Target, the electron transfer subunit of the probable dihydroorotate dehydrogenase B (NAD(+)) from Pyrococcus furiosus: MLRRVSIEETWEVAKNIKAFRLSEKLEFTPGQFIMLWLPGVEEKPLSLADKNLIMVKKVGRFTNELFKLKEGDYVWIRGPYGHGFSGKGKSVALIAGGIGIPPIYALAKYGNFKRSILIYGARTKEEIALPKDIESYVDEVIITTDDGSYGIKGFPTDVLMERRSEFDYVYACGPEIMLAKILEIMEFENVEVSAERYMKCGIGVCGSCALGPYLVCRDGPVFSGKQLINTEFGKYSRTPDGRIKPL

Starting design, a 67-residue helical minibinder: DRFAELKRRIRAARTEDEIESVLIRHQNSPEGAAEMVRILDQVEEEGPEDPAELRAAVERALDRLAQ

In silico complex, binder last:
């Protein structure tokens, strides 16, 4: 049910990225999301990083308004919704790009893997939005930056290509181009990705979040490679008014 | 009744989530959202336990605001 919650704590994680700790803890599966409503502004899906934690990148009107909120301010939430990560595999790669980190961080924390390697990509050092406690949940952290300003110059997919034989399962969230390449490297086997599509309702009734035969909010946001192999994923998406938008 | 369309959509909704989604998506203006917040606060005070009770509570709150 839709309910009002307060912001207990908010802090800057990286340039233009804030974390918000909410007053309500939710039972969830890593990969699930909430719908957060700012009255008079908009309602948007946000992946849970933890039971009461979201991370937000400043990119438009909704996020600009959300960034203005302080400790003690209220938001409205509903959820969690969606199909989360399976948690399969014993030696896994956890791959995140940019603001794709929330569901991957949650999986790192609550997944029960024998070995896990986080591969995180950002454009620059200033945009690295990696929670400081991530090292307590994974066995290795590898950071790439597009410009080489920190860690390895390049992309998370470069690291995956080099080390893929170490992993029996791969989990990823981030830019769709990155996810498409990960699916290709894994040949759509032993891989799950979190897909993003435009959402209105978040509950599978409006049809706005279509992806192949699926609705992202109902059937995803997490999909297996097998589900995505014969879809338009990684090729194009649609604008809110239905026009094709190449990646 | 300025809420006639909204009432029709609420009556067509089957679940609590659907009813609430209809309410919050009805208007995006600060004034319209403030009205929906007042409706939600009134409905919470009544404590509906199923979609039929929720729908009835929402309609009572809408009728009050329409005056």
């Amino acid at each position: 049910m839709l309910r009002r919650v307060s912001i207990e704590e908010t802090w800057e994680v990286a340039k233009n990225i804030k974390a918000f700790r909410l007053s309500e803890k939710l039972e969830f599966t890593p990969g699930q999301f909430i719908m957060l409503w700012l009255p008079g502004v908009e309602e948007k899906p946000l992946s849970l990083a933890d039971k009461n934690l979201i991370m937000v990148k400043k990119v438009g009107r909704f996020t600009n308004e959300l960034f203005k909120l302080k400790e003690g301010d209220y938001v409205w939430i509903r959820g969690p919704y969606g199909h989360g990560f399976s948690g399969k595999g014993k030696s896994v790669a956890l791959i995140a790009g940019g603001i794709g980190i929330p569901p991957i961080y949650a999986l790192a924390k609550y997944g029960n893997f024998k070995r896990s390697i986080l591969i995180y990509g950002a454009r620059t050092k200033e945009e690295i939005a990696l929670p400081k406690d991530i090292e307590s949940y994974v066995d290795e952290v590898i950071i790439t930056t597009d410009d080489g300003s920190y860690g390895i110059k390049g992309f998370p997919t470069d690291v995956l290509m080099e080390r893929r034989s170490e992993f029996d399962y791969v989990y990823a969230c981030g830019p769709e181009i990155m996810l498409a390449k990960i699916l290709e490297i894994m040949e759509f086997e032993n891989v799950e990705v979190s897909a993003e599509r435009y959402m209105k309702c978040g509950i599978g009734v409006c049809g706005s979040c279509a992806l192949g035969p699926y609705l992202v909010c109902r059937d995803g946001p997490v999909f297996s490679g097998k589900q995505l192999i014969n879809t338009e994923f990684g090729k194009y998406s649609r604008t809110p008014d239905g026009r094709i938008k190449p990646l | 009744d300025r809420f006639a369309e909204l009432k029709r959509r609420i009556r067509a909704a089957r679940t609590e989530d659907e009813i609430e989604s209809v309410l919050i998506r009805h208007q995006n203006s600060p004034e319209g959202a403030a009205e929906m917040v007042r409706i939600l606060d009134q409905v919470e005070e009544e404590g509906p336990e199923d979609p039929a009770e929720l729908r009835a509570a929402v309609e009572r709150a809408l009728d009050r605001l329409a005056q």

The site combines nonpolar target residues (Met1, Leu2, Trp37, Pro39, Trp76, Ile203) with charged ones (Arg4, Glu43, Arg78, Lys200). The binder meets it mainly through helices 2 and 3. Binder Ile24, Val37 and Leu40 gather around target Trp37, binder Asp17 hydrogen-bonds to target Tyr81, and binder Asp41 forms a salt bridge with target Arg4.

All structures and binding effects here are computed, not measured in a laboratory. Each mutant is made from, and compared with, the best design so far, called the template.

## Mutant 1

With aspartate in place of the binder's Ser21, is binding tightened or loosened?

Prediction: Seemingly neither. Ser21, on helix 2, only grazes target Arg78 and Cys201. Aspartate forms a salt bridge with Arg78 and rests against Cys201, but it also sits near the negative charge of target Glu43. Attraction and repulsion may cancel, and the template keeps serine.

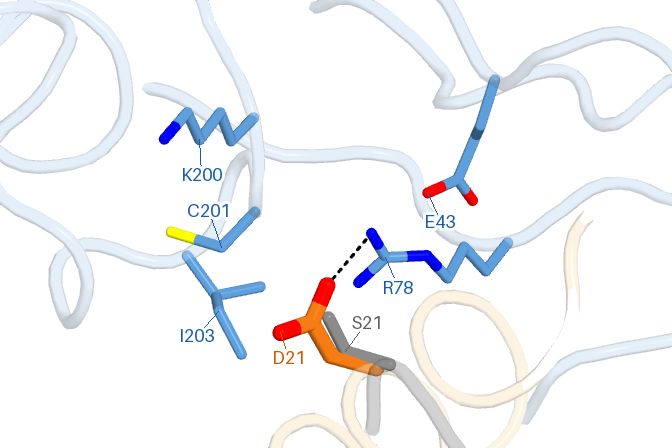
Aspartate (orange) in place of Ser21 (gray), with target Glu43, Arg78 and Cys201 among the residues in blue. Each close-up shows one of several predicted models, with close polar atoms joined by dashes; the text follows the consensus of the predictions, so the two can differ.

## Mutant 2

Real talk, is tyrosine in place of the binder's Glu16 bad news for binding?

Prediction: No, it's neutral news. Glu16, on helix 2, brushes target Met1, while tyrosine finds no lasting partner. Binder Gln27 and Ala33 gain contact with target Trp37, to no evident benefit. The change is dropped.

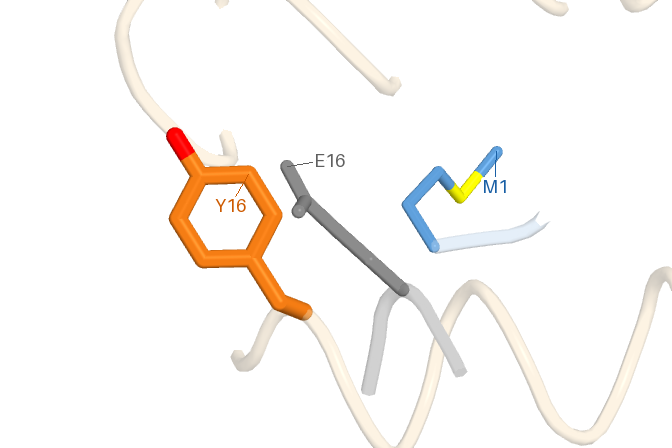
Tyrosine in place of Glu16, with target Met1.

## Mutant 3

I'm curious: do aspartate in place of the binder's Glu20, isoleucine in place of Val22 and alanine in place of Glu45 leave the target bound more firmly?

Prediction: Yes, slightly more firmly. On helix 2, the shorter Asp20 does what glutamate does, lying against target Met1 and Leu2 and hydrogen-bonding to the Leu2 backbone. Positions 22 (helix 2) and 45 (helix 3) have no stable target contact before or after. The contacts do not explain the gain, and no single change can take the credit. All three enter the template.

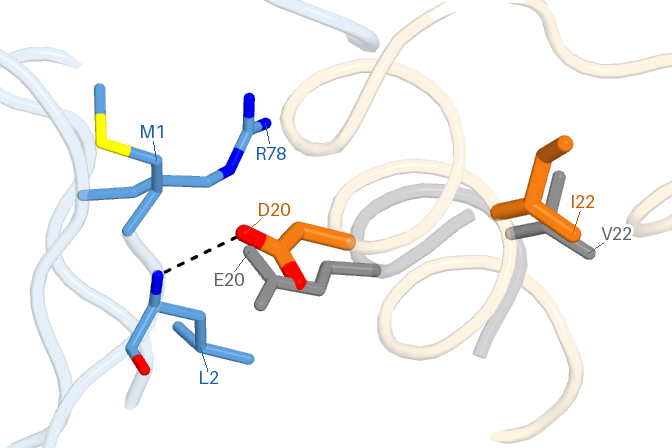
Aspartate in place of Glu20 and isoleucine in place of Val22, with target Met1, Leu2 and Arg78.

## Mutant 4

Does isoleucine in place of the binder's Leu40 strengthen its hold on the target?

Prediction: No, binding gets weaker. From helix 3, leucine reaches target Leu2, Trp37 and Trp76. Isoleucine, which branches closer to the backbone, misses Trp76. Binder Met36 also loses target Trp37 and binder Asp41 loses its salt bridge, although binder Glu16 picks up target Met1. Side-chain shape appears to matter in this patch, and leucine stays.

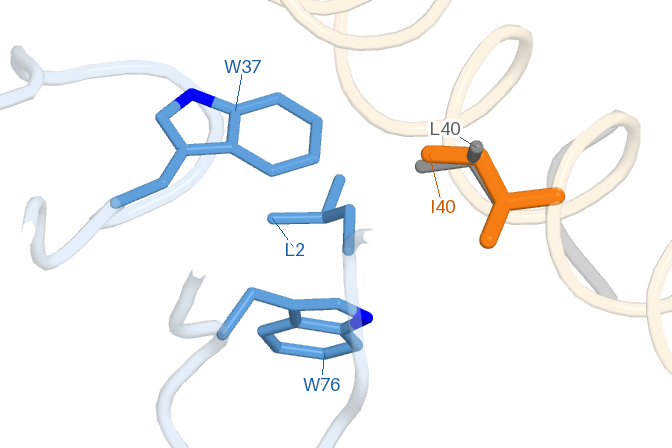
Isoleucine in place of Leu40, with target Leu2, Trp37 and Trp76.

## Mutant 5

Would phenylalanine in place of the binder's Glu18 strengthen its grip?

Prediction: No, binding stays roughly where it is. In the template, Glu18 on helix 2 only skims target Ile203 and Val205, whereas the ring settles against both. Binder Glu16 also engages target Met1. These gains may be offset elsewhere: binder Arg25 nears the like charge of target Arg78, binder Leu40 leaves target Trp37, and the salt bridge to target Arg4 opens. Glutamate remains.

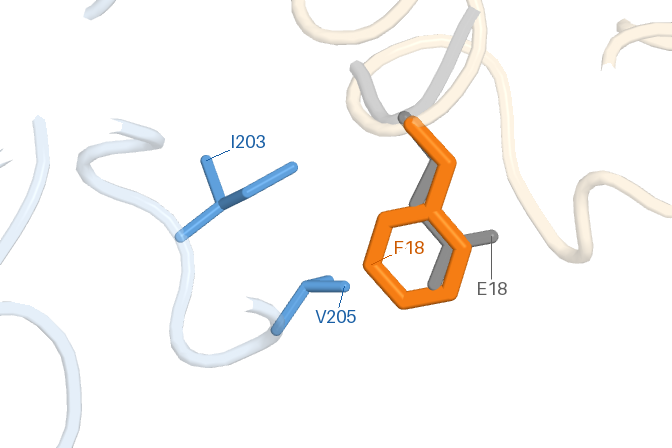
Phenylalanine in place of Glu18, with target Ile203 and Val205.

## Mutant 6

With methionine in place of the binder's Arg25, is binding tightened or loosened?

Prediction: Neither, by the look of it. Arg25, on helix 2, lies against target Lys200 despite their shared positive charge. Methionine avoids that repulsion and touches target Cys201 instead. Binder Ser21 gains target Ile203, binder Gln27 gains target Trp37, and binder Glu44 forms a salt bridge with target Arg4. Why this brings no benefit is unclear, and the template is unchanged.

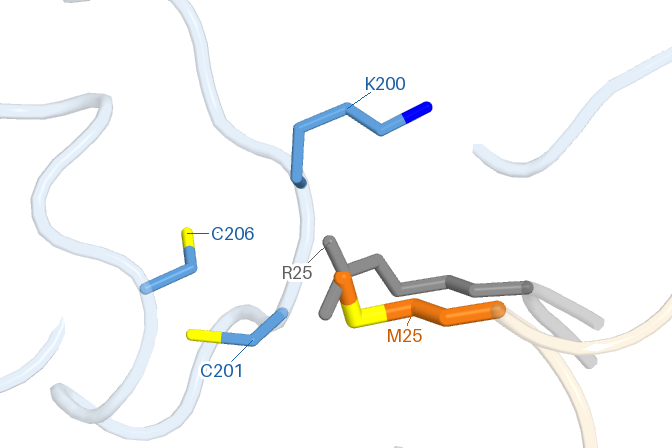
Methionine in place of Arg25, with target Lys200, Cys201 and Cys206.

## Mutant 7

Honestly, is tryptophan in place of the binder's Val37 bad news?

Prediction: Yes, binding suffers badly. This small helix 3 side chain nestles among target Trp37, Pro39 and Trp76. With tryptophan, the binder cannot be placed reliably on the target, probably because the space is too tight for a double ring. Valine stays.

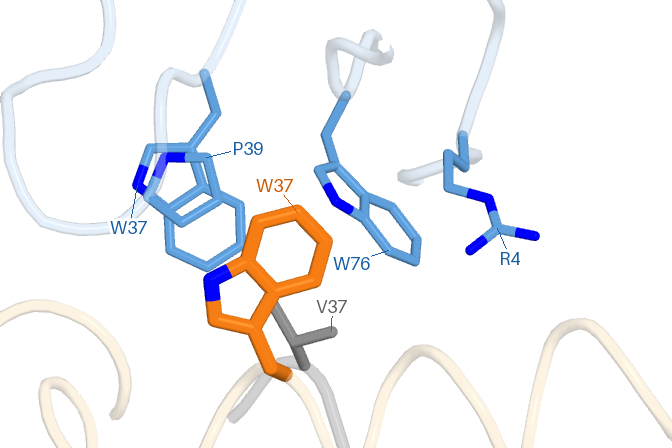
Tryptophan in place of binder Val37, with target Arg4, Trp37, Pro39 and Trp76.

## Mutant 8

I'd appreciate your insight: does arginine in place of the binder's Ser21 leave the target bound more firmly than the template does?

Prediction: No, less firmly. Serine sits at the fringe of target Arg78, Cys201 and Ile203. The mutant's pose is uncertain, so its contacts cannot be read, but a long, positive side chain could crowd this spot and repel Arg78. The change is discarded.

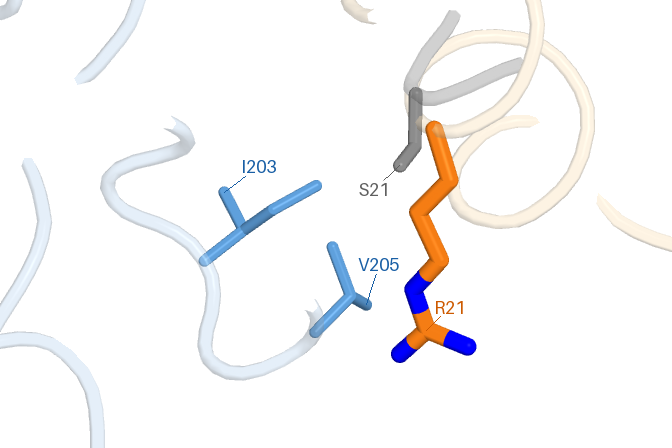
Arginine in place of Ser21, with the old binder laid onto the new pose beside target Ile203 and Val205.

## Mutant 9

Does isoleucine in place of the binder's Glu18 strengthen its hold?

Prediction: No, binding gets much weaker. Glutamate's light touch on target Ile203 and Val205 gives way to a complex with no dependable arrangement. Since phenylalanine is tolerated here, losing the charge is unlikely to be the whole cause. Isoleucine's branch next to the backbone may fit this part of helix 2 poorly. The template keeps Glu18.

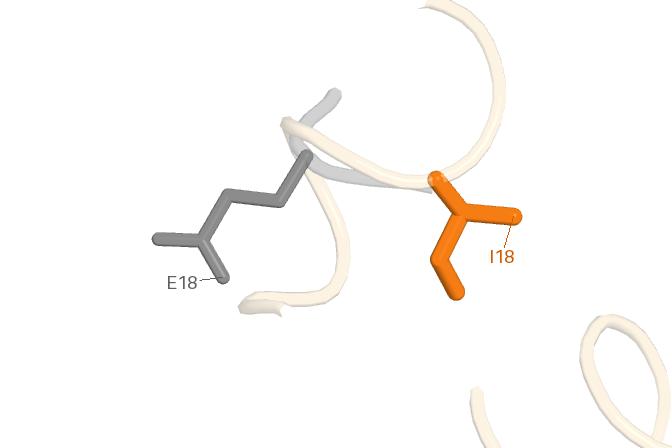
Isoleucine in place of Glu18, with the old binder laid onto the new pose.

## Mutant 10

Would arginine in place of the binder's Leu54 strengthen its grip?

Prediction: Yes, it strengthens binding greatly. In the template, Leu54 on helix 4 makes no sustained contact with the target. The longer arginine reaches target Met1, while binder Glu16 closes against that residue and binder Asp17 hydrogen-bonds to its backbone. Binder Met36 loses target Trp37 and binder Leu40 loses target Leu2, but enclosing the start of the target chain seems to outweigh this. Arg54 joins the template.

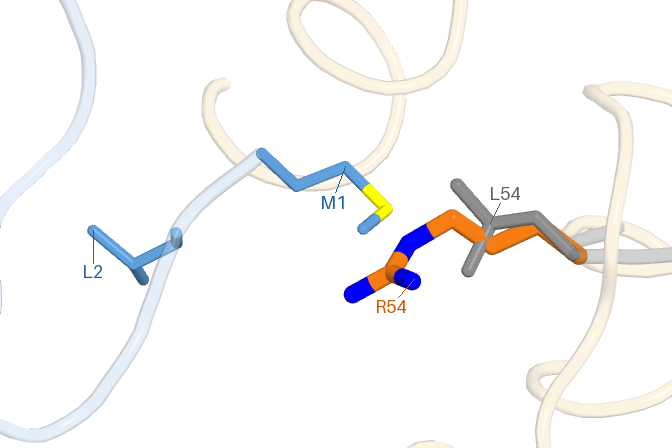
Arginine in place of Leu54, with target Met1 and Leu2.

## Mutant 11

With valine in place of the binder's Ile39, is binding tightened or loosened?

Prediction: Tightened, by the look of it. Neither residue at this helix 3 position touches the target consistently, so the contacts offer no explanation. The smaller side chain might alter how the binder's helices fit together. Val39 is carried forward.

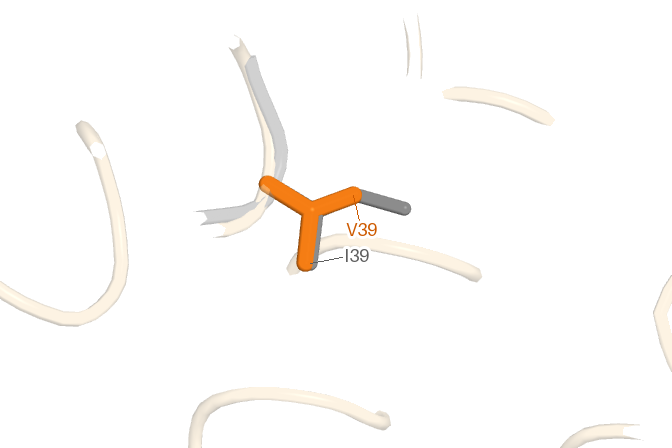
Valine in place of the binder's Ile39.

## Mutant 12

Real talk, are tryptophan in place of the binder's Glu18, tryptophan in place of Asp41 and isoleucine in place of Arg54 bad news?

Prediction: Yes, binding suffers severely. In the template, Glu18 grazes target Ile203, Asp41 on helix 3 pairs with target Arg4, and Arg54 leans on target Met1. Swapping all three charges for hydrophobic groups leaves no trustworthy pose. The blame cannot be assigned to any one change, and none is kept.

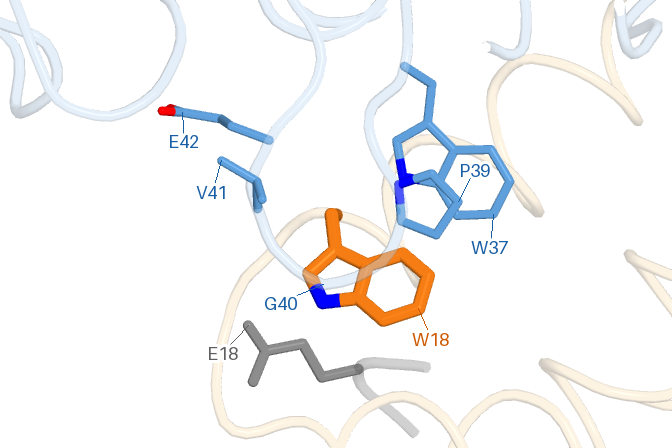
Tryptophan in place of Glu18, with the old binder laid onto the new pose near target Trp37 and Pro39 through Glu42.

## Mutant 13

I'm curious: does leucine in place of the binder's Arg54 leave the target bound more firmly?

Prediction: No, far less firmly. Leucine touches target Met1 this time, and binder Glu18, Asp20 and Leu40 gain contact with target Val205, Met1 and Leu2, respectively. Yet binder Glu16 leaves Met1, and binder Asp17 loses its hydrogen bond to the Met1 backbone. This suggests that arginine's value lies in the arrangement it supports, beyond merely touching Met1. Arg54 stays.

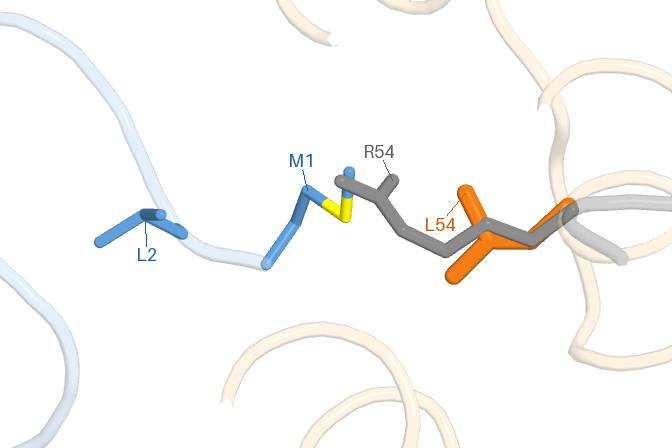
Leucine in place of Arg54, with target Met1 and Leu2.

## Mutant 14

Do aspartate in place of the binder's Ser21, phenylalanine in place of Glu44 and leucine in place of Arg54 strengthen its hold?

Prediction: No, binding gets much weaker. Asp21 again turns serine's faint contacts into a salt bridge with target Arg78 and packing against target Cys201, close to target Glu43. On helix 3, where Glu44 has no regular partner, phenylalanine meets target Met1, Leu2, Arg3 and Trp76. Binder Asp20, Ile24 and Arg25 gain contacts too.

Leu54 still touches target Met1, but the links to it from binder Glu16 and Asp17 vanish again. Because Leu54 alone causes a large predicted loss, it is the likeliest cause here. The template stands.

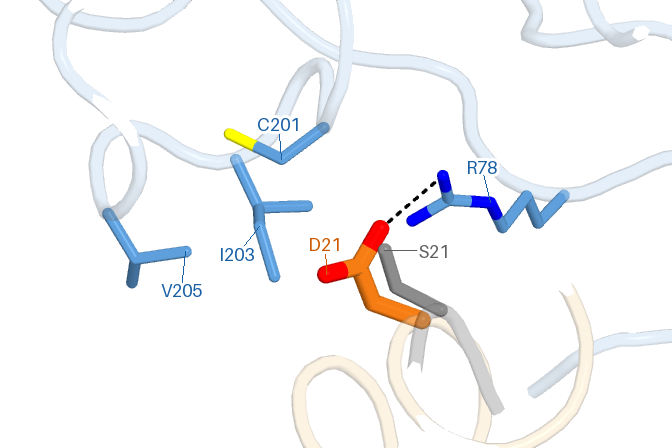
Aspartate in place of Ser21, with target Arg78, Cys201, Ile203 and Val205.

## Mutant 15

Would methionine in place of the binder's Leu40 strengthen its grip?

Prediction: No, it weakens the grip. Leucine spans target Trp37 and Trp76, while methionine keeps Trp76 and trades Trp37 for target Leu2. Binder Ile24, Asp41 and Arg54 also part from target Leu2, Arg4 and Met1, respectively. As with isoleucine, a different hydrophobic shape seems to unsettle the surrounding interface. Leucine is retained.

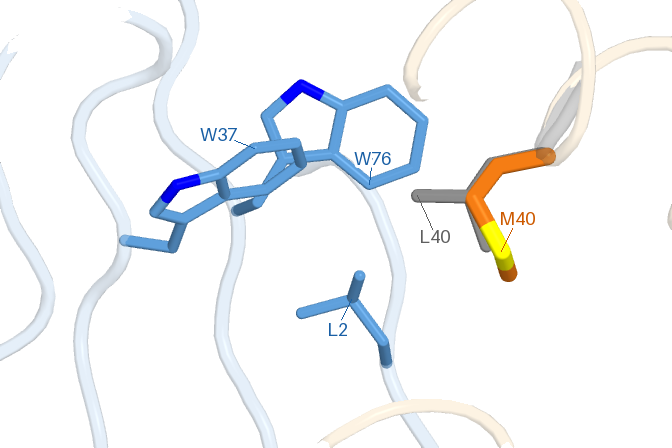
Methionine in place of Leu40, with target Leu2, Trp37 and Trp76.

## What does this target want?

The best design is mutant 11, which carries Asp20, Ile22, Val39, Ala45 and Arg54. It is predicted to bind far better than the starting design, with a confidently modelled interface.

Its sequence: DRFAELKRRIRAARTEDEIDSILIRHQNSPEGAAEMVRVLDQVEAEGPEDPAERRAAVERALDRLAQ

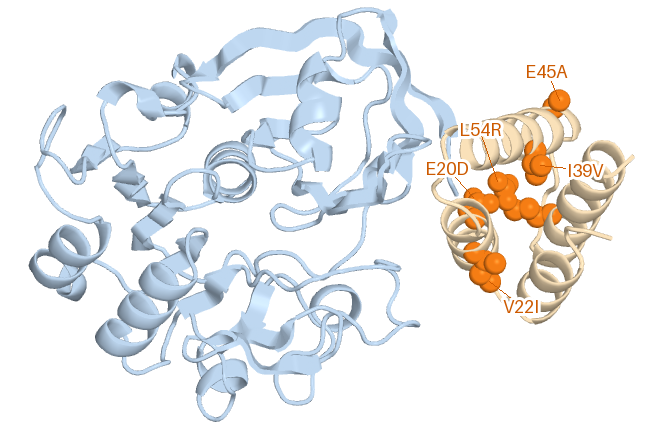
The final complex, with the target in pale blue, the binder in pale orange and side chains that differ from the start as orange spheres.

The predictions favor an aliphatic patch on the binder, made of Ile24, Val37 and Leu40, over the target's Trp37 and Trp76, with binder Ala33 against target Pro39. Valine at 37 and leucine at 40 fare better than the replacements tried. Around this patch, the favored design uses acidic side chains: Asp17 for target Tyr81, Asp20 for the backbone of target Leu2, and Asp41 for target Arg4. That last salt bridge may not be essential, since the Phe18 mutant loses it at no net predicted cost.

The largest predicted gain comes from arginine at binder position 54, which gathers with binder Glu16 and Asp17 around target Met1. Valine at 39 is also favored, despite having no direct role at the interface.

On the binder, the predictions argue against tryptophan at 37, isoleucine or methionine at 40, arginine at 21, isoleucine at 18 and a return to leucine at 54. They give no reward for the extra contacts of Phe18, Asp21 or Met25, so a new contact is best judged together with what shifts around it.